The target is a DUF3307 domain-containing protein from Prochlorococcus, possibly a single domain of it.

Target sequence: MYFLEKLVPLVLGHFVADFAIQTDTVAINKCPNNNSKININWSWWMTGHVSLHGLIVFFVTGNSYLAFAEAIIHFYIDYLKCMGKFNLLIDQTLHIICKMIWVLFIIST

Starting nanobody (VHH), numbered sequentially along the chain: QVQLQESGGGLVQAGGSLRLSCAASGNISDLGGMGWYRQAPGKEREFVAAISSDGTTYYADSVKGRFTISRDNAKNTVYLQMNSLKPEDTAVYYCASFHYGYWGQGTQVTVSS

This is the structural model for those sequences.
Amino acid sequence: MYFLEKLVPLVLGHFVADFAIQTDTVAINKCPNNNSKININWSWWMTGHVSLHGLIVFFVTGNSYLAFAEAIIHFYIDYLKCMGKFNLLIDQTLHIICKMIWVLFIIST
Amino acid sequence: QVQLQESGGGLVQAGGSLRLSCAASGNISDLGGMGWYRQAPGKEREFVAAISSDGTTYYADSVKGRFTISRDNAKNTVYLQMNSLKPEDTAVYYCASFHYGYWGQGTQVTVSS
Repeated sequence: MYFLEKLVPLVLGHFVADFAIQTDTVAINKCPNNNSKININWSWWMTGHVSLHGLIVFFVTGNSYLAFAEAIIHFYIDYLKCMGKFNLLIDQTLHIICKMIWVLFIIST
Repeated sequence: QVQLQESGGGLVQAGGSLRLSCAASGNISDLGGMGWYRQAPGKEREFVAAISSDGTTYYADSVKGRFTISRDNAKNTVYLQMNSLKPEDTAVYYCASFHYGYWGQGTQVTVSS
């Protein structure tokens, strides 16, 4: 199994989900807040966002464990960005590193 | 590479008003969603207000009706008009970029009784 045949779809899918699909509304509301304009807690917004990333990993790898791991780790990374620990460059670098790890996992099994 | 600079904080009497500004500098043409958080001593940072790139506004319940967020995209600047200030509004106010994950240094707002 070629490394790039799996990595490229994961990276393209990541940028589609994070930039093309993620609106300002999602970006604002997935960060911890208590605004009353939308009656859905921030954690549900975050869960929906990271579930899309997990689903993309599943479609590319066929591995439910990696899909779940992606959703959980993506949740943490985005949460830390919301809390001011990471800027966009660091956030995206960590996400791409995760994709490389997933591909290394599947080619070793 | 993007710097957020808050200004307009200070000391004000209860019932008074302040206007905070957050200017973005650097090589950026679109800030995306911007907002304000605040942190009082010994407390967690809390959401105050946000404004999306299309002008949709969001407010914490504690400031709704008293604070108004606005933006001037030509100047890459976001404003927070704070009216009817209360002593419990005393905090360091931080400007944030949701798209870029940048935070400003903070500006102190102190409301005396």

Every structure and binding effect described here is a computational prediction rather than a measurement.

The first candidate has tyrosine in place of His99 in the binder's CDR3, and its predicted affinity is maintained. Histidine rests against target Phe19 and hydrogen-bonds through its backbone to Lys81. Tyrosine keeps both contacts, adds a hydrogen bond to the Phe19 backbone and reaches Gln22 and Ala27. Binder Ala50, however, leaves target Ile28, which may offset these gains. The starting sequence remains the working design.

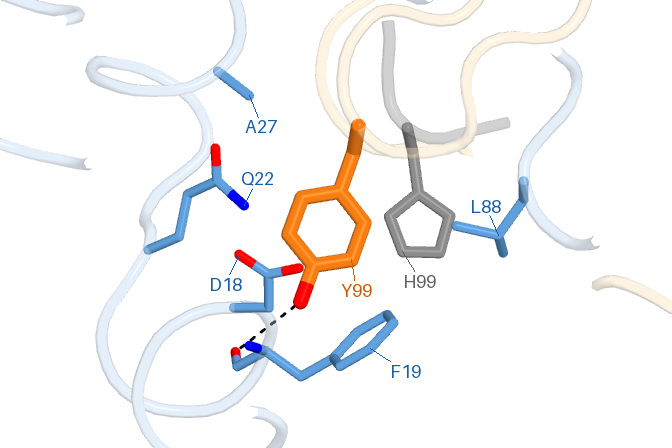
Tyrosine in place of His99 near target Phe19, Gln22 and Ala27, with the old side chain gray, the new one orange and target residues blue. Throughout, dashed lines are the polar contacts of just the one model drawn; the text goes by what most predictions agree on, which may be fewer bonds.

Applied to the working design, lysine in place of Phe98 in CDR3 is predicted to disfavor binding. Phenylalanine covers target Ala27, Ile28 and Cys31, a nonpolar patch that probably offers little to a charged, flexible chain. The candidate has no reliable pose and is dropped.

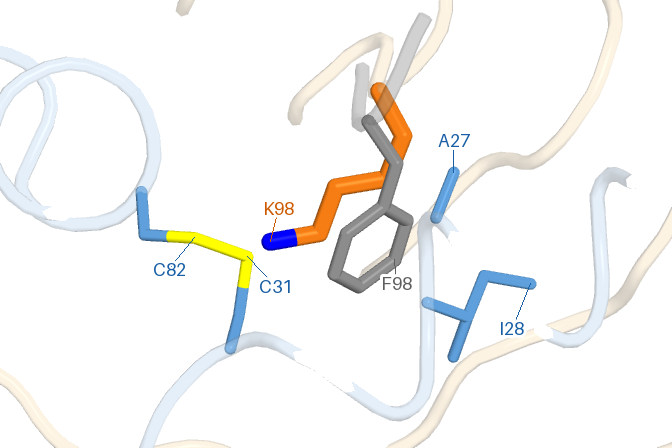
Lysine in place of Phe98, with target Ala27, Ile28 and Cys31.

Asparagine in place of Ala50 in CDR2 is evaluated next, and the prediction is strongly unfavorable. The alanine methyl group lies against target Ile28, where a larger, polar amide may lack both room and hydrogen-bonding partners. No dependable complex is available to confirm this, and alanine stays.

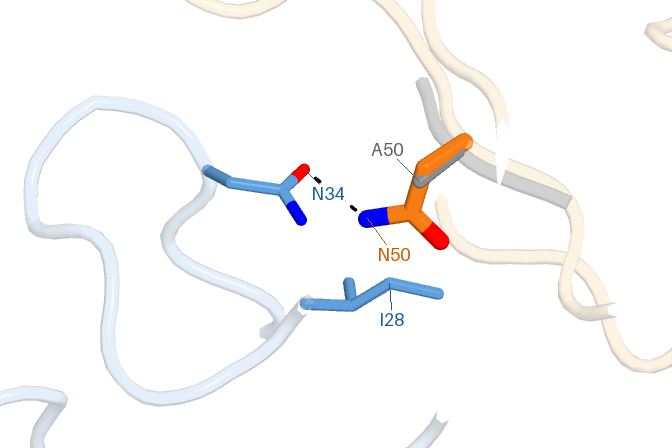
Asparagine in place of Ala50, with target Ile28 and Asn34.

Valine in place of Phe98 is predicted to be very unfavorable for binding. Its position on the target is uncertain, but a short, branched side chain could hardly span Ala27, Ile28 and Cys31 as the ring does. Phenylalanine is retained.

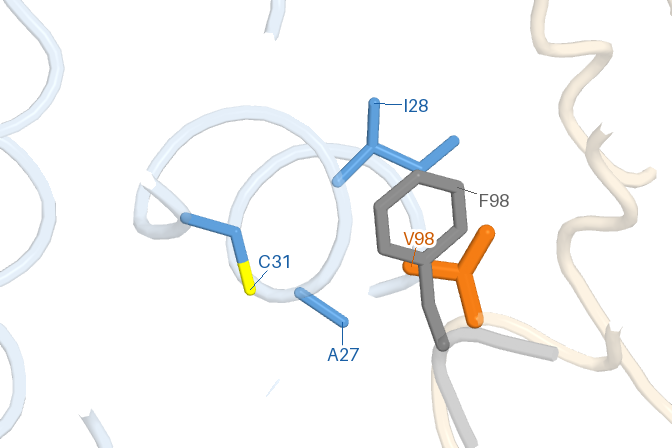
Valine in place of Phe98, beside target Ala27, Ile28 and Cys31.

The binder is then altered by leucine in place of Ser53 in CDR2, and its modelled grip stays about the same. Serine hydrogen-bonds to target Asp24 through both side chain and backbone, whereas leucine keeps only the backbone bond, so the hydroxyl appears dispensable. Elsewhere, binder His99 gains target Gln22, while binder Ala50 and Tyr102 lose target Ile28 and Asn87, respectively. The mutation is not adopted.

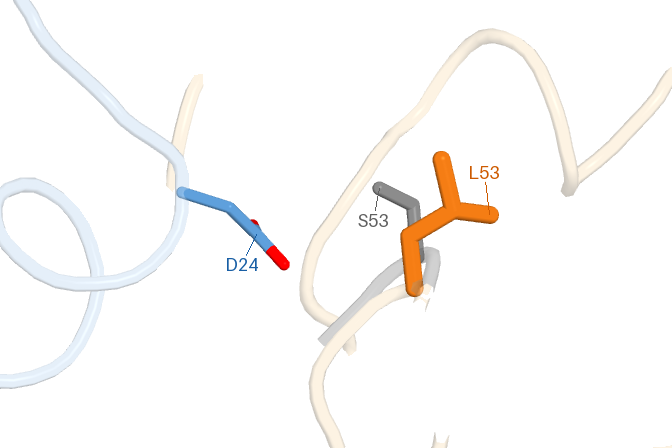
Leucine in place of Ser53, with target Asp24.

With leucine in place of Phe98, predicted affinity falls sharply, and the candidate is discarded. Although its pose is unresolved, the comparison is instructive: leucine is hydrophobic too, so target Ala27, Ile28 and Cys31 seem to require the breadth and flatness of an aromatic ring.

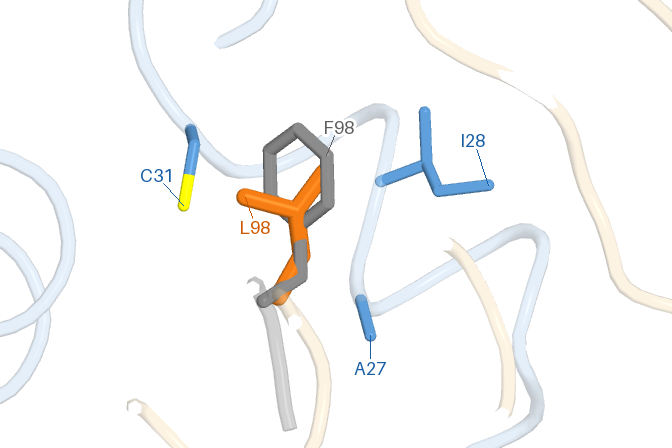
Leucine in place of Phe98, near target Ala27, Ile28 and Cys31.

Introduced into the working design, leucine in place of Gly101 in CDR3 disfavors predicted binding. Glycine only grazes target Lys81, Phe86 and Asn87, and the candidate cannot be placed with confidence. Glycine, which is kept, may permit a close approach or a loop conformation that a side chain obstructs.

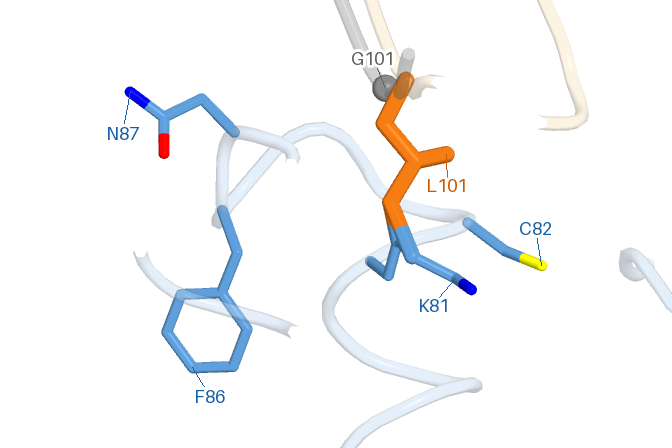
Leucine in place of Gly101, with target Lys81, Phe86 and Asn87.

Alanine in place of Gly33 in CDR1 is assessed, and the computed verdict is favorable. Glycine scarcely reaches target Asp24 and Ile28, but alanine packs against both, and binder Ser52 also settles against Asp24. The added methyl group apparently fills a small gap beside this target helix. Ala33 enters the working design.

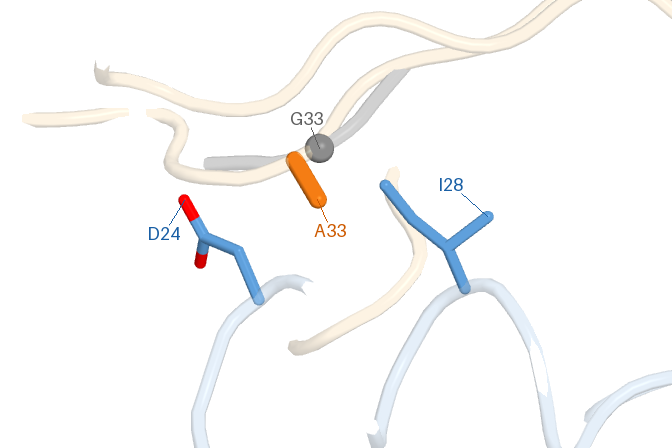
Alanine in place of Gly33, with target Asp24 and Ile28.

Tyrosine in place of Phe98 is favorable for predicted binding and is carried forward. The ring still covers target Ala27, Ile28 and Cys31, consistent with an aromatic preference. Binder Phe47 gains target Asn35, and binder His99 exchanges its contacts with target Asp24 and Ala27 for packing on Phe19. The new hydroxyl has no identified partner, so the contacts do not readily explain the gain.

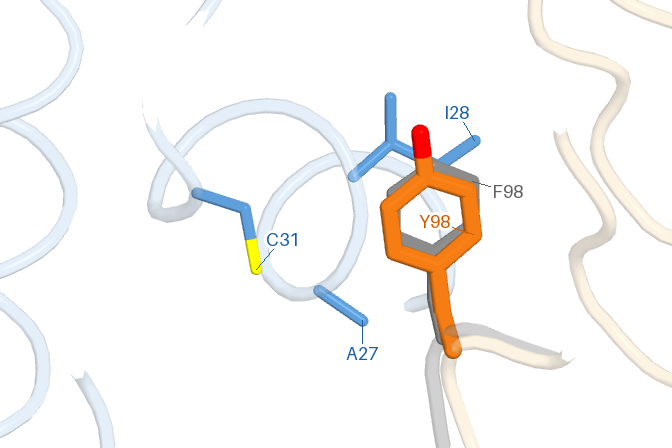
Tyrosine in place of Phe98, with target Ala27, Ile28 and Cys31.

The next candidate carries arginine in place of Ser53, which leaves the predicted grip much as it was. Arginine preserves the backbone bond to target Asp24 and replaces the hydroxyl's bond with packing and a salt bridge, while binder Phe47 loses target Asn35. Since leucine is also neutral here, the shared backbone bond probably matters more than the side chain. Serine remains.

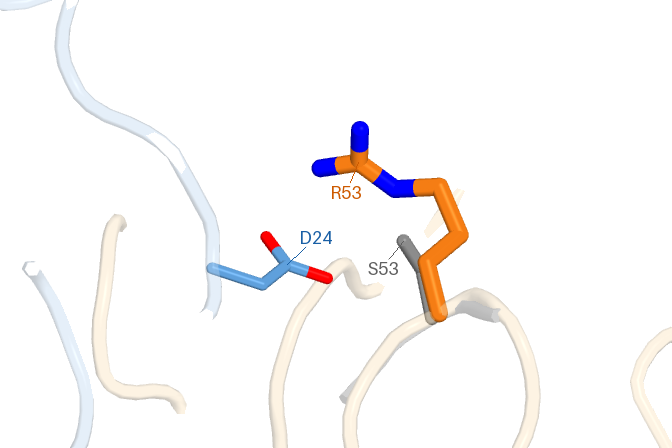
Arginine in place of Ser53, beside target Asp24.

With lysines in place of both Tyr58 and Tyr59 in CDR2, computed affinity is essentially unchanged. Tyr58 lies against target Ile28, Asn35, Lys37 and Ile38, whereas Lys58 hydrogen-bonds to Asn29. Position 59 loses its backbone bonds to target Ser36 and has no stable partner, but the backbone of binder Arg45 gains a bond to target Asn34. New polar contacts may compensate for those lost. Neither mutation is kept.

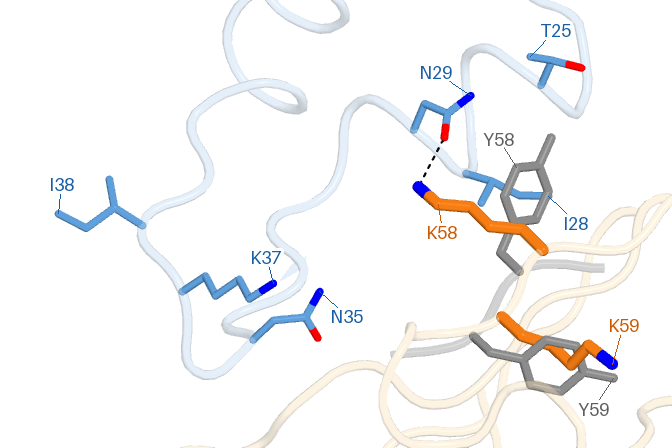
Lysines in place of Tyr58 and Tyr59, with target Ile28, Asn29, Asn35 and Lys37.

Applied together, lysine in place of Ala33 and proline in place of Gly101 are predicted to disfavor binding strongly, and both are dropped. Lysine could overfill alanine's niche at target Asp24 and Ile28, despite the nearby negative charge, and proline could distort CDR3. The pose is unreliable, and the two effects cannot be separated.

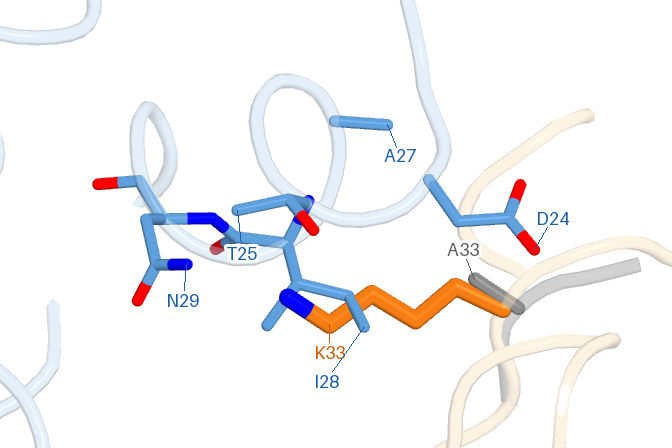
Lysine in place of Ala33, laid onto the earlier design's pose near target Asp24 and Ile28.

Serine in place of Tyr59 and asparagine in place of Gly101 are evaluated jointly, and the prediction is strongly unfavorable. Without a trustworthy pose, the fate of the backbone bonds from position 59 to target Ser36 is unknown. The earlier leucine result casts suspicion on the loss of glycine, though serine may contribute. The working design is unchanged.

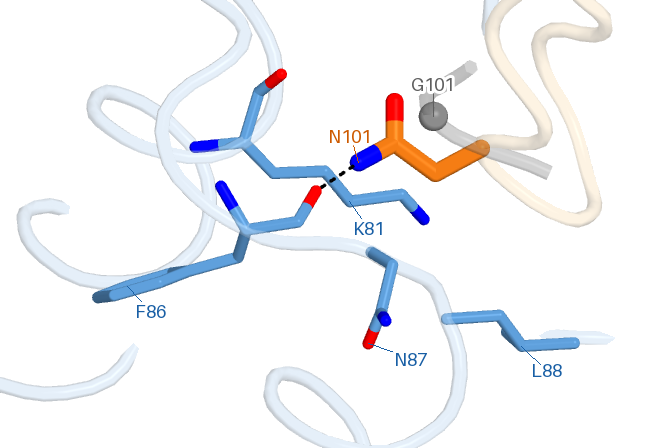
Asparagine in place of Gly101, with target Lys81, Phe86 and Asn87.

Tyrosine in place of Ala50 is computed to be highly unfavorable for binding and is set aside. No credible pose emerges. Because an amide and an aromatic ring both fare badly, limited space against target Ile28 is the simplest interpretation.

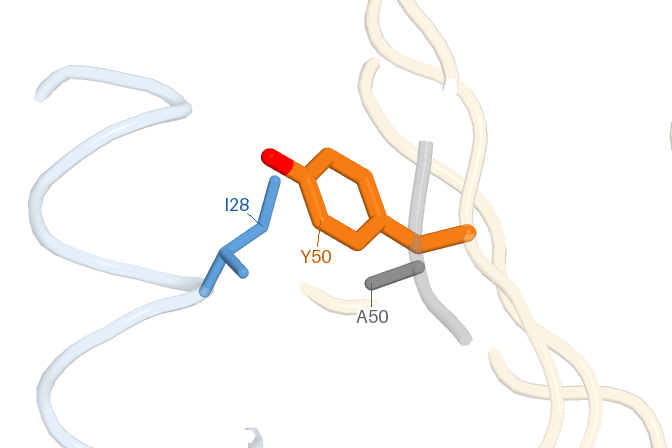
Tyrosine in place of Ala50, with target Ile28.

The binder next receives leucine in place of Ala33, and its predicted grip loosens greatly. Leucine still contacts target Asp24 and Ile28, but binder Ser53 loses both hydrogen bonds to Asp24. Binder Ser52 trades packing for a hydrogen bond to that residue, and binder Phe47 gains target Ile28. The extra bulk seems to displace CDR2, suggesting that the gap accommodates little more than a methyl group. Alanine stays.

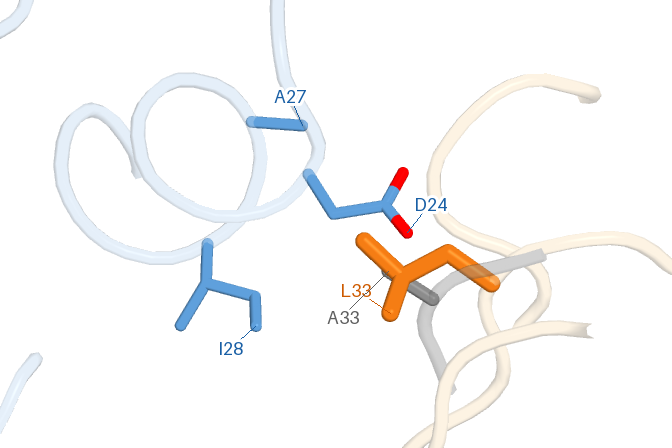
Leucine in place of Ala33, with target Asp24, Ala27 and Ile28.

With arginine in place of Ser52 in CDR2 and valine in place of Gly101, predicted affinity drops steeply. Serine sits against target Asp24, where arginine might be too large, and valine might hinder CDR3 as leucine appears to. The complex is too uncertain to assign the loss to either mutation, and neither is retained.

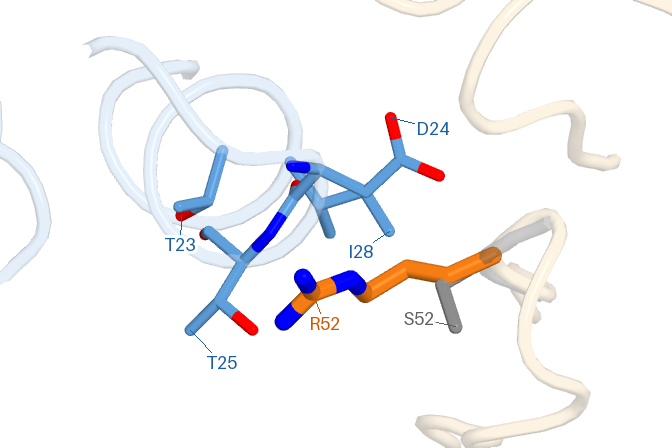
Arginine in place of Ser52, laid onto the earlier design's pose near target Asp24, Thr25 and Ile28.

In the working design, leucine in place of Thr57 in CDR2 is expected to disfavor binding. The backbone bond from threonine to target Lys37 gives way to a marginal contact, and binder His99 swaps target Phe19 for a hydrogen bond to Asp24. Threonine, which is kept, may help position this stretch of backbone, while leucine finds no compensating packing.

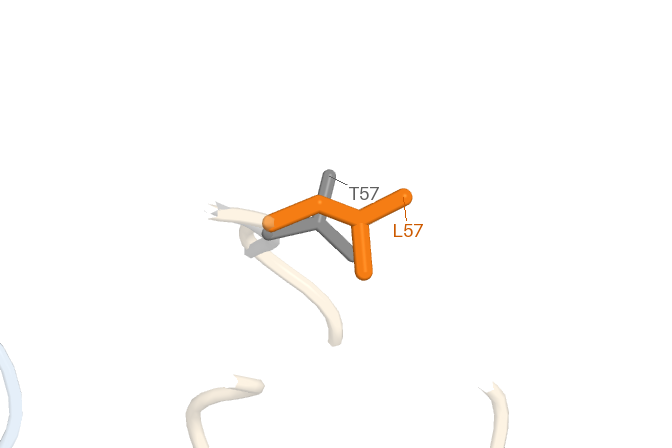
Leucine in place of Thr57, with no target residue close enough to be drawn.

Tryptophan in place of Tyr58 and glutamine in place of Tyr100 in CDR3 are evaluated together, and the prediction is favorable. Tryptophan keeps target Ile28 and gains Thr25, leaving Asn35, Lys37 and Ile38; its broad ring may suit this helical face. Glutamine preserves the backbone-to-backbone bond with target Leu88. Binder Ala33 and His99 gain hydrogen bonds to target Asp24, and binder Tyr59 gains one to target Asn35, while binder Phe47 and His99 lose their packing on target Asn35 and Phe19, respectively. Both mutations are adopted, and neither can be credited alone.

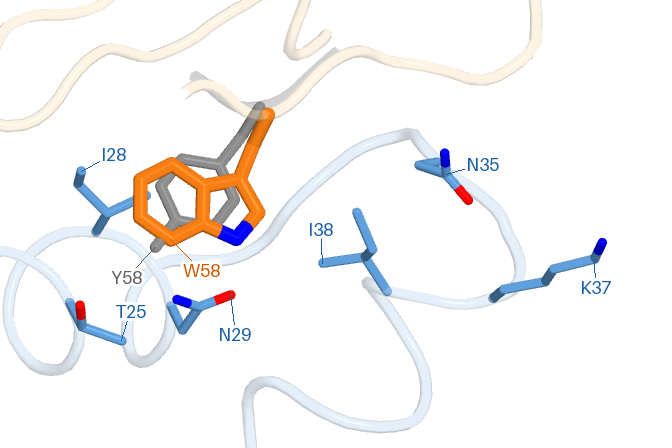
Tryptophan in place of Tyr58, with target Thr25, Ile28, Asn35 and Lys37.

This candidate, combining Ala33, Trp58, Tyr98 and Gln100, is the best overall. It is predicted to bind far better than the starting nanobody, with moderate confidence in the modelled interface.

Final sequence: QVQLQESGGGLVQAGGSLRLSCAASGNISDLGAMGWYRQAPGKEREFVAAISSDGTTWYADSVKGRFTISRDNAKNTVYLQMNSLKPEDTAVYYCASYHQGYWGQGTQVTVSS

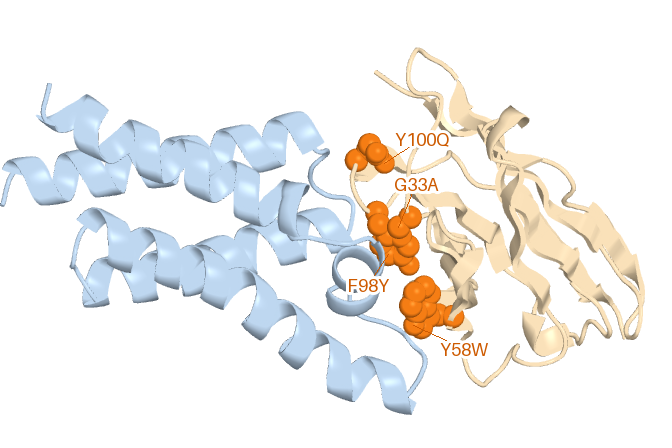
The final complex, with the target pale blue, the binder pale orange and side chains that differ from the start as orange spheres.

The predictions favor a binder fitted closely around target Asp24 and Ile28. Binder positions 33 and 50 suit alanine, and position 98 needs an aromatic ring, preferably tyrosine, over target Ala27, Ile28 and Cys31. Tryptophan at 58 is favored in combination with glutamine at 100. Backbone hydrogen bonds from binder positions 53, 99 and 100 to target Asp24, Lys81 and Leu88, respectively, persist through side-chain changes. The predictions argue against enlarging either alanine, placing aliphatic or charged residues at 98, using leucine at 57 or replacing Gly101, although only leucine is tested alone at that last position.